The target is a universal stress protein from Myxococcota, or possibly one domain of it. The site is an exposed edge of its β-sheet, together with the neighbouring helices and a loop.

Target sequence: MRRIEMILVPIDFGPPSDHALDFAVDLAESLDAKVHVISAFQLPIVGFPDGVLVASADVATRLVQSTEAALKRAAERHRDRKVVLTTHIEQGDPREVILSVAKDVRADLIVMGTHGRKGLARALVGSVAEAVLRTAEVPVVTVH

Starting binder, a 64-residue minibinder: MKIEKTDDEIEISYKPGDEEAMKKAFKLAQEIAKKNPEYDRLSVISKYDRKGEERNVIRLKKRN

Structure prediction before any mutation:
């Protein structure tokens, strides 16, 4: 029987991802599992040869600080639950970094929202969720 | 601020809630990555439990 000990939750702080986190925490408490939350950001890579895009170094710092504050608020919402919660801010395309972090933490399950913050309505599933569903090597639960 | 290195990771620990400490750690991580291009994954990781303990780390990891 497969045990679920590690649950990964991608979050962009829109309602579907917030609902996904709430669901994952409920499930993790039931299963005595741990939760990893991932927020991905995309900035021009610091390693570009000319370094000019690194004027974004200050922007990247401010974005990371803002994201960390949002993740801390999300973690505080669940502070009284019997769940260990680890947050990850990752640089890169969310479609790629979600799977990379899933492997890094040995996630047994991914729980994610069906759409991001923009929720452009006409699609059944957002592009990040679609990519994860197509390529994940573990079960994926989608939450609206 | 504490720096730890293993075979494929460099971790910079900094005090939670200290904005200047985080800024300093992030700047140091970017400088290390610039001089060591084999480290191309940057992660900011925080752990929370029921006791409210926080540990904040910036981690550089090697490609592959």
């Amino acid at each position: 029987m497969r045990r679920i000990e590690m649950i990964l939750v991608p979050i962009d702080f829109g309602p579907p991802s917030d609902h996904a986190l709430d669901f994952a925490v409920d499930l993790a408490e039931s299963l005595d599992a741990k939760v990893h939350v991932i927020s991905a950001f995309q900035l021009p890579i610091v390693g570009f040869p000319d370094g000019v895009l690194v004027a974004s170094a200050d922007v990247a710092t401010r974005l990371v600080q803002s994201t960390e504050a949002a993740l801390k608020r999300a973690a505080e919402r669940h502070r009284d639950r019997k769940v260990v919660l680890t947050t990850h801010i990752e640089q890169g395309d969310p479609r790629e970094v979600i799977l990379s972090v899933a492997k890094d933490v040995r996630a047994d399950l991914i729980v994610m929202g069906t759409h991001g913050r923009k929720g452009l309505a006409r699609a059944l599933v957002g592009s990040v969720a679609e990519a994860v569903l197509r390529t994940a090597e573990v079960p994926v639960v989608t939450v609206h | 601020m504490k720096i730890e290195k293993t075979d494929d990771e460099i971790e910079i620990s900094y005090k939670p809630g200290d904005e200047e400490a985080m800024k300093k750690a992030f700047k140091l991580a970017q400088e290390i990555a610039k001089k060591n291009p084999e480290y191309d994954r940057l992660s900011v990781i925080s752990k929370y439990d029921r006791k409210g303990e926080e540990r904040n780390v910036i981690r550089l990891k090697k490609r592959n």

The structures and every effect on binding described here are a model's predictions, plausible estimates that have not been measured.

At the start, the binder's third strand pairs with the target's edge strand: binder V44, S46 and Y48 make backbone hydrogen bonds to target I89, T87 and L85. From the binder's first helix, M22 and F26 rest on the target helix around V64. Salt bridges flank this core, linking binder R41 to target E90 and D104, binder K61 to target D104, and binder E54 to target K72.

Each design applies a few swaps to the best binder so far, the incumbent, and is compared with it. Swaps always refer to binder residues.

## Design 1: R50L+E54R

R50L+E54R underperforms the starting binder in silico. In the binder's loop, R50 lay against target R81 and K82, close to a like charge; leucine removes that repulsion and leans on target R79. On the fourth strand, however, E54R turns a salt bridge with target K72 into a meeting of positive charges, which may outweigh any relief. The starting binder remains the incumbent.

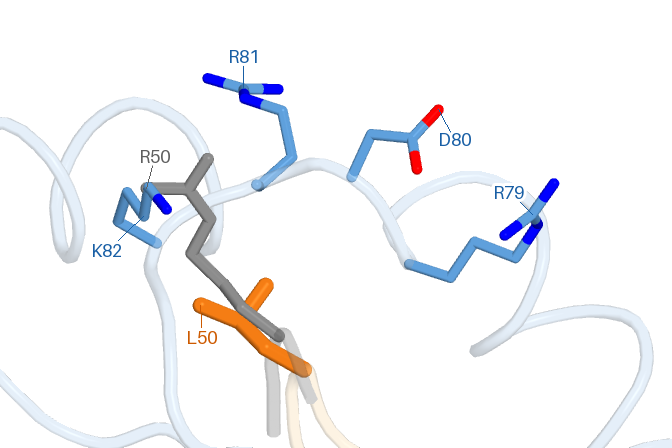
R50L beside target R79, D80, R81 and K82, with the old side chain in gray, the new one in orange and target residues in blue. Only one of the repeated predictions is pictured each time, with dashes for its possible hydrogen bonds; the text counts only contacts that most of the models share.

## Design 2: E19R+E54G

This pair is computed to be strongly unfavorable. Helical E19 had rested on target Q65, and E54 had paired with target K72. The model cannot place the new binder reliably, so there are no contacts to compare. Glycine generally destabilizes strands, which offers one possible reason.

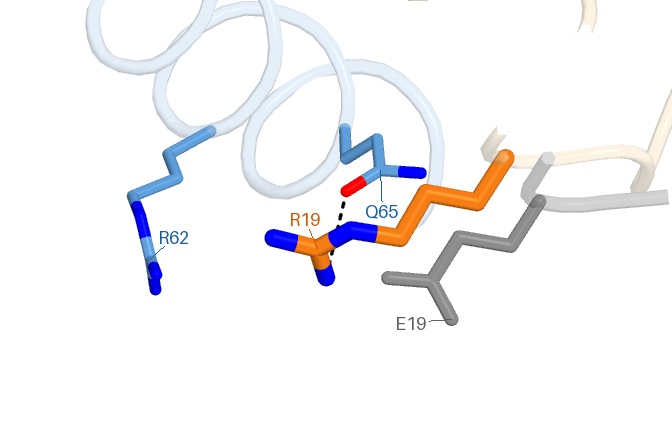
E19R near target R62 and Q65.

## Design 3: F26E+K47A

With F26E+K47A, the design underperforms in silico, and its placement becomes uncertain. The F26 ring covered target A60, T61 and V64, while K47 lay against target V84. A charged glutamate is a poor match for that largely nonpolar helical patch, though shortening K47 may contribute too.

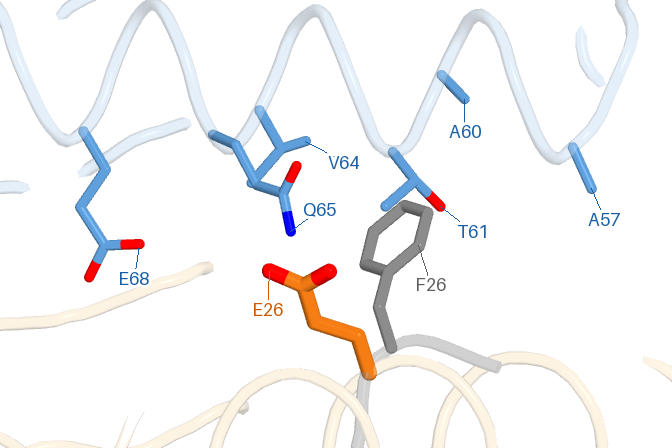
F26E facing the target helix around A60, T61 and V64.

## Design 4: L42R+V44L+E54R

These swaps underperform by a wide margin in silico. No dependable complex emerges. L42 only grazed the target, but V44 both paired with target I89 and packed against it and V64. Leucine may fit that space less well than a compact, strand-favoring valine, and E54R again puts a positive charge where target K72 had a partner.

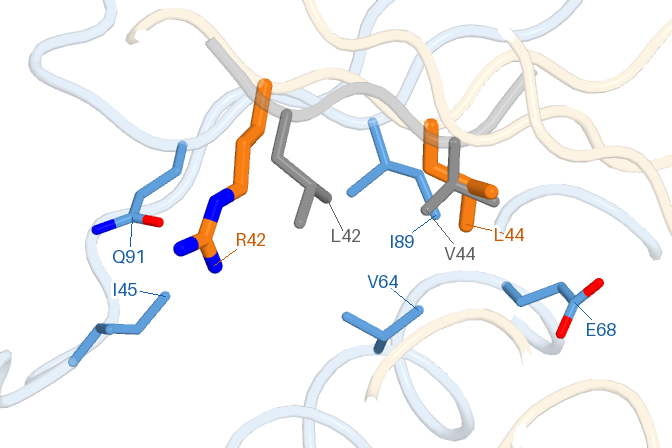
V44L and L42R, with target V64, E68, I89 and Q91.

## Design 5: R50H+E54Q+N56K

The computed result is essentially a tie, so the incumbent stays. H50 withdraws from target R81 and K82, and Q54 gives up the salt bridge to target K72. Meanwhile K56 converts a hydrogen bond with target E68 into a salt bridge. Gains and losses may cancel, but the K72 pairing appears dispensable in this setting.

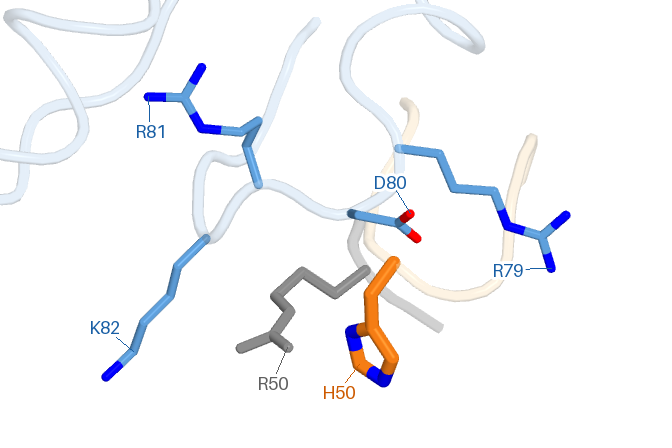
R50H beside the target loop from R79 to K82.

## Design 6: R41Q+E54A

R41Q+E54A is computed to be highly unfavorable, and the model settles on no convincing arrangement. Neutral glutamine cannot reproduce the salt bridges from R41 to target E90 and D104, nor alanine the one to target K72. Since design 5 tolerated a neutral residue at 54, suspicion falls more on R41Q.

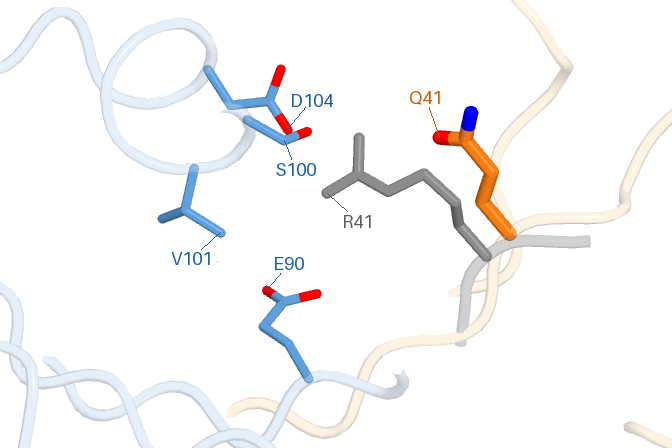
R41Q with target E90, S100, V101 and D104.

## Design 7: E19I+Y48L

The incumbent outperforms this design in silico. I19 still rests on target Q65, as glutamate did. The larger change is at the end of the paired strand: Y48 lay across target K72, A75 and T87 and bonded to the backbone of L85, whereas L48 holds no lasting contact. The broad aromatic ring probably helps seat this end, and packing by binder V44 and K47 also slips.

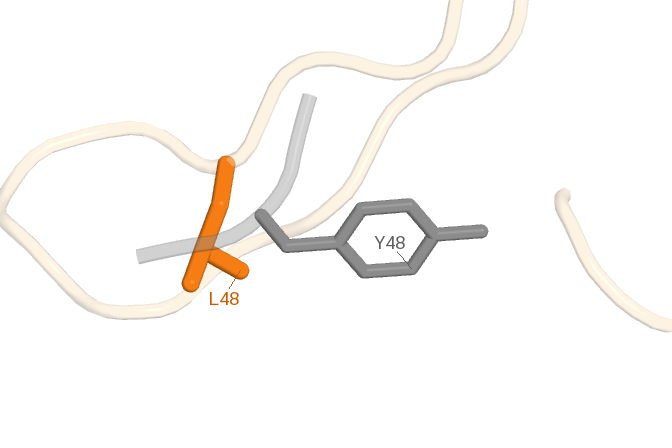
Y48L, with the old binder laid onto the new pose and no target residue close enough to be drawn.

## Design 8: R41Y+S46I

R41Y+S46I is computed to be unfavorable. Tyrosine lacks the charge that tied R41 to target E90 and D104. Isoleucine could in principle keep the backbone pairing of S46 with target T87, but it adds bulk and removes a hydroxyl. With the binder's position unresolved, the effects cannot be separated.

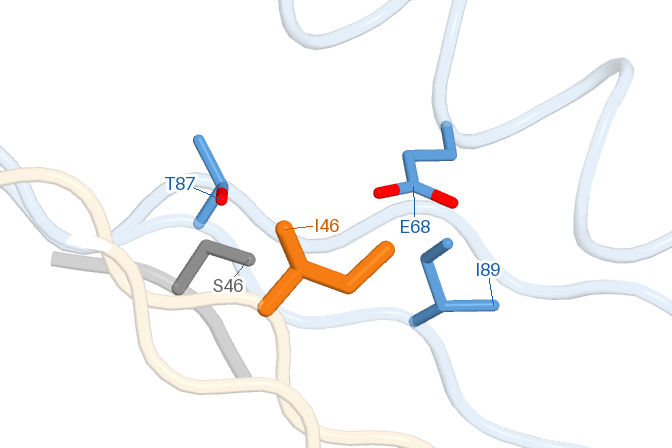
S46I near target E68, T87 and I89.

## Design 9: A21G+D40K

This design outperforms the starting binder in silico and becomes the incumbent. Neither position, in the first helix and third strand respectively, holds a steady contact with the target before or after, and the hydrogen bond from binder N56 to target E68 disappears. The contacts do not explain the gain.

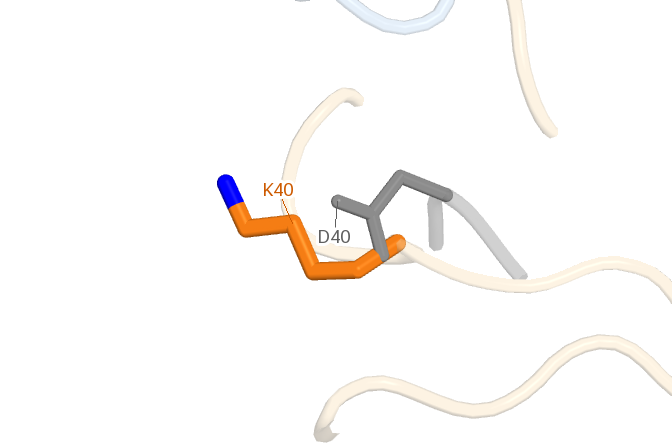
D40K, with no target residue near enough to be drawn.

## Design 10: E19F+M22K+K34A

In silico, these helix swaps perform about as well as the incumbent, which is kept. F19 lies on target T61 and Q65, replacing a hydrogen bond to Q65. K22 trades methionine's packing on target V64 and Q65 for contact with T61 and a salt bridge to E68, perhaps an even exchange. Position 34 stays clear of the target.

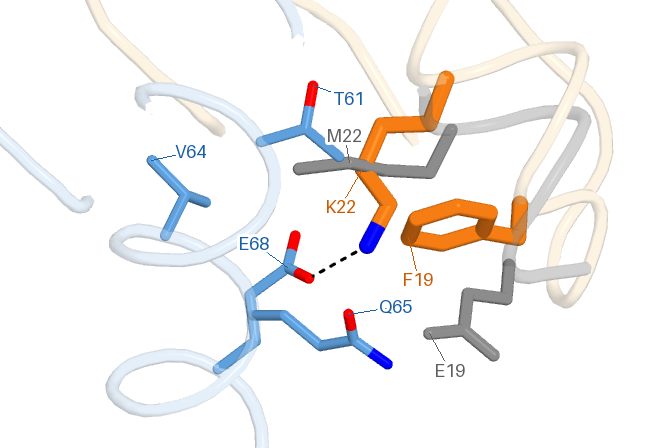
M22K and E19F along target T61, V64, Q65 and E68.

## Design 11: R41Y+R50K

The pair underperforms severely in silico, leaving no trustworthy model of the complex. R50K keeps a positive charge in the loop that lay on target R81 and K82. R41Y removes the one that met target E90 and D104, making it the likelier cause, although it is again not tested alone.

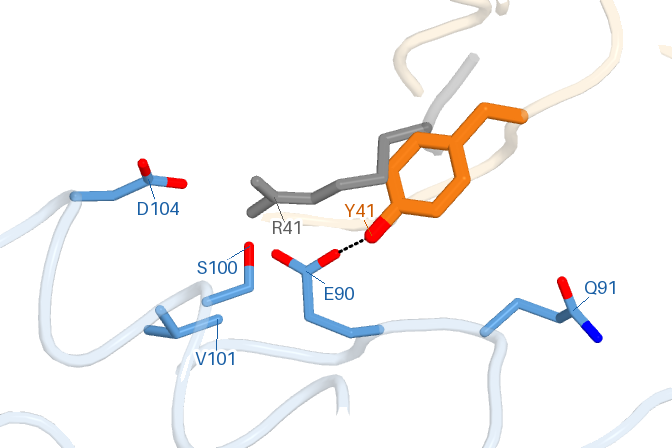
R41Y with target E90, Q91, S100, V101 and D104.

## Design 12: M22L+S43A+E54V

This combination is computed to be strongly favorable and takes over as incumbent. L22 keeps methionine's packing on target V64 and Q65 and extends it to E68. A43 rests against target E90 where serine made a hydrogen bond, and binder R41 now packs on E90 too. Binder Y48 replaces Y14 as a hydrogen-bond partner of target E68.

V54 abandons the salt bridge to target K72, but valine suits a strand and may steady the binder's sheet. Closer packing and a firmer fold are both plausible, and no single swap can claim the gain.

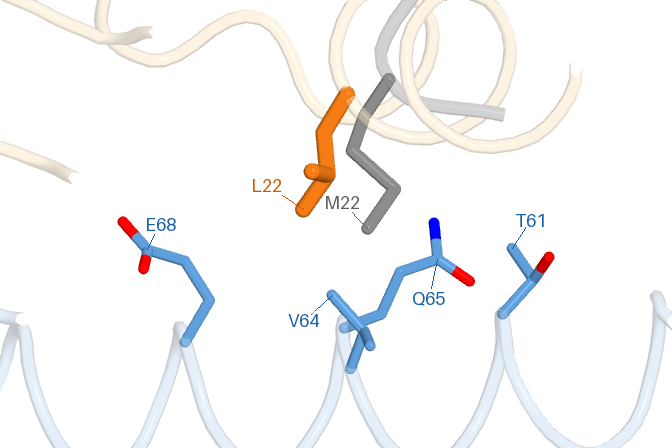
M22L against target T61, V64, Q65 and E68.

## Design 13: R41N+A43I+G52Q

Here the design falls far behind the incumbent in silico. Short, neutral N41 loses hold of target E90 and D104, I43 still touches E90, and Q52 loses glycine's faint contact with target R79. The binder shifts, and its I45 and K47 leave target H88 and V84. This is consistent with R41 anchoring the strand, though the added bulk at 43 could also matter.

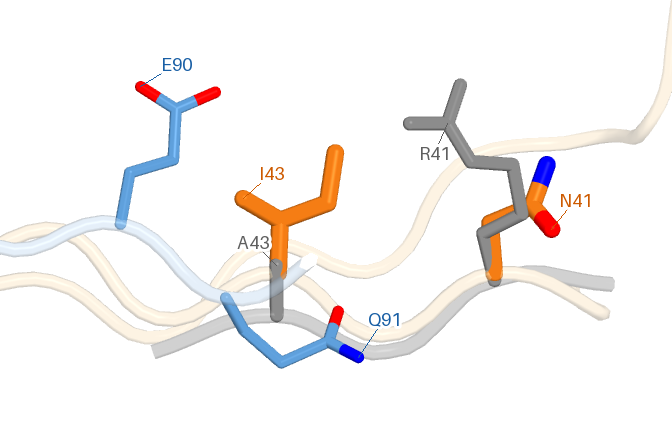
R41N and A43I near target E90 and Q91, with the old binder laid onto the new pose.

## Design 14: L22E+K47I

L22E+K47I underperforms in silico. Glutamate gives up leucine's packing on the target helix and brings a negative charge close to target E68, whose hydrogen bond with binder Y48 is lost. I47 contacts target T86 instead of V84. Repulsion at 22 is a reasonable suspect, since lysine there paired with E68 in design 10.

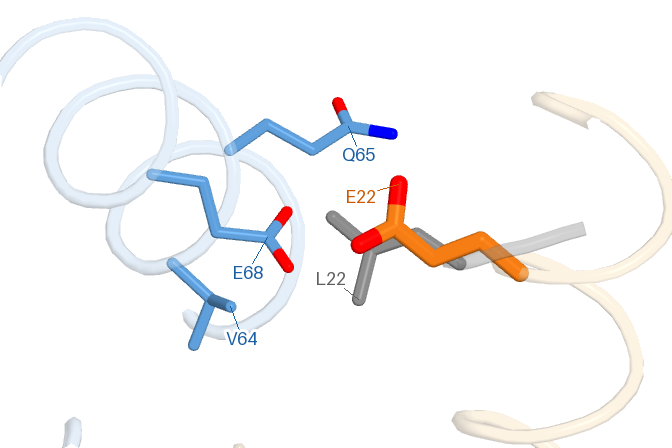
L22E facing target V64, Q65 and E68.

## Design 15: A33K+N56A

These swaps are computed to be favorable and are carried forward in a new incumbent. Position 33, in the helix, stays away from the target. N56 was by now only brushing target E68, and alanine drops that contact. Trimming an underused polar group may help, but no new interaction accounts for the improvement.

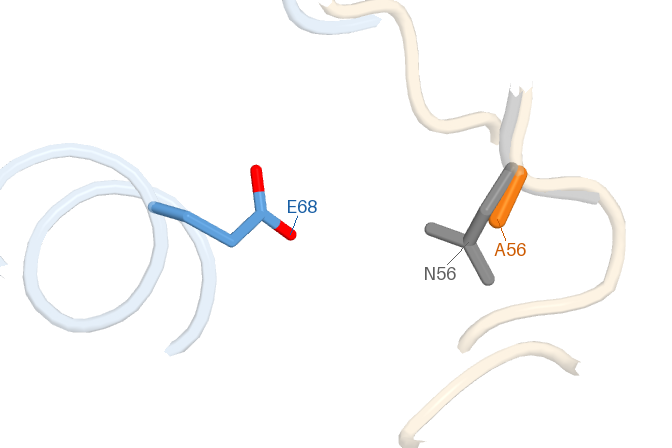
N56A near target E68.

## Design 16: K51Q+K61N

K51Q+K61N is computed to be roughly neutral and is not adopted. Q51 keeps the hydrogen bond to target R79, which uses the binder's backbone and so need not depend on the side chain. N61 loses the salt bridge to target D104, suggesting that K61 is a secondary partner for that aspartate.

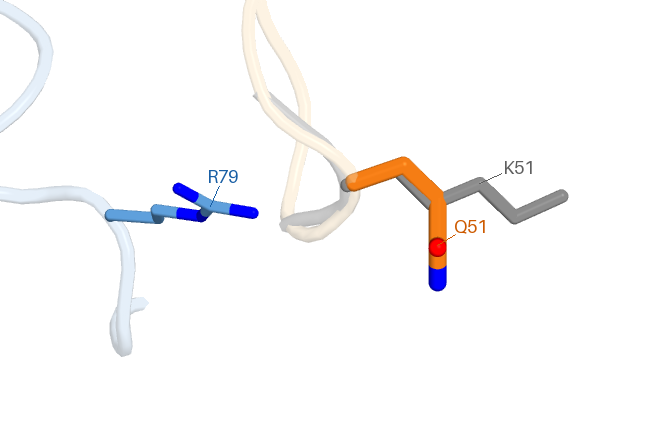
K51Q beside target R79.

## Design 17: S46N+R55P

The computed effect of this pair is very unfavorable. N46 preserves serine's hydrogen bonds with target T87, and position 55 has no steady target contact either way, so the interface offers little explanation. Proline lacks a backbone NH and fits strands poorly, so it may disturb the binder's own sheet.

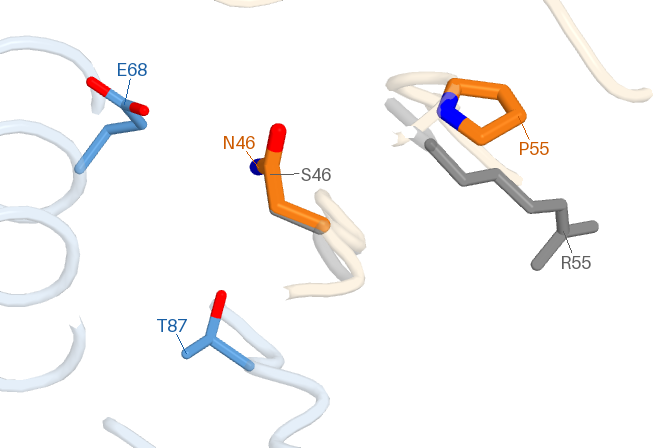
S46N and R55P, with target E68 and T87.

## Design 18: R41K+V44T+G52S

This design underperforms heavily in silico. K41 keeps a salt bridge to target D104 and gains a hydrogen bond to S100, but loses E90. T44 stays paired with target I89 yet no longer packs on V64, and S52 loses glycine's light touch on target E76 and R79. Even these conservative swaps may sacrifice useful features: arginine's broad charged tip and valine's wholly nonpolar surface.

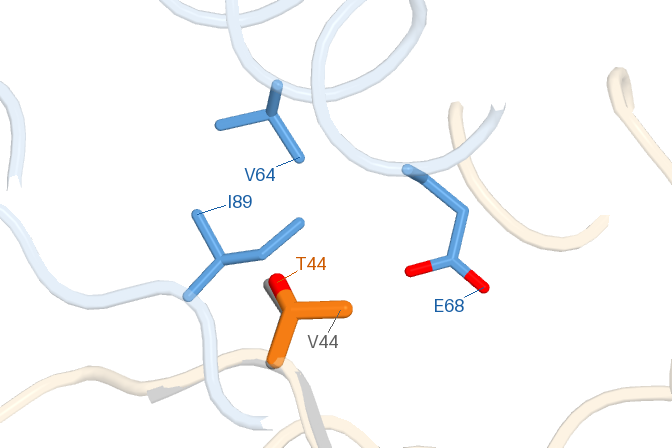
V44T with target V64, E68 and I89.

## The resulting binder

The best binder overall is design 15, which carries A21G+M22L+A33K+D40K+S43A+E54V+N56A. It far outperforms the start in silico, and its interface is predicted with confidence.

Final sequence: MKIEKTDDEIEISYKPGDEEGLKKAFKLAQEIKKKNPEYKRLAVISKYDRKGEVRAVIRLKKRN

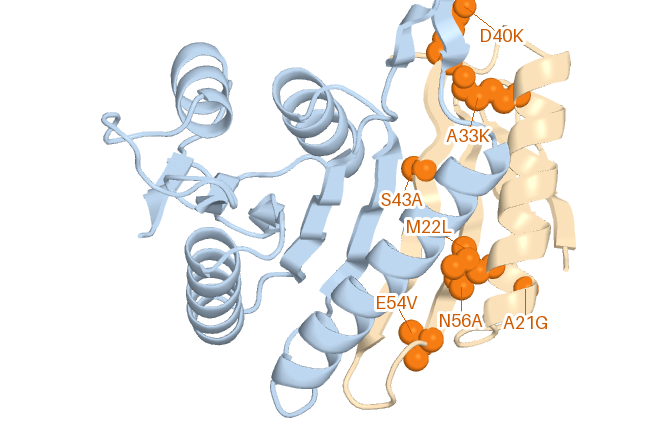
The whole final complex, with the target in pale blue, the binder in pale orange and side chains that differ from the start as orange spheres.

## What this target wants

The predictions favor a binder strand that extends the target's sheet, pairing binder 44, 46 and 48 with target I89, T87 and L85. The preferred side chains are a compact, nonpolar valine at 44, a small serine at 46, and tyrosine at 48 to cover target K72 and A75 and hydrogen-bond to E68. On the binder's helix, they favor leucine at 22 and phenylalanine at 26, over the patch around target V64.

Among the charged positions, arginine at 41 has the strongest support. It spans target E90 and D104, and every design replacing it underperforms in silico, even with lysine. Binder R59 and K61 also meet D104, though the K61 bridge seems expendable. So does the bridge to target K72, with valine at 54 and alanine at 43 both part of the largest computed gain.

The predictions argue against acidic residues at 22 or 26, a positive charge at 54 opposite target K72, a smaller side chain at 48, and glycine or proline at the fourth-strand positions tried. Because swaps always came in groups, each of these preferences is an inference about predicted binding.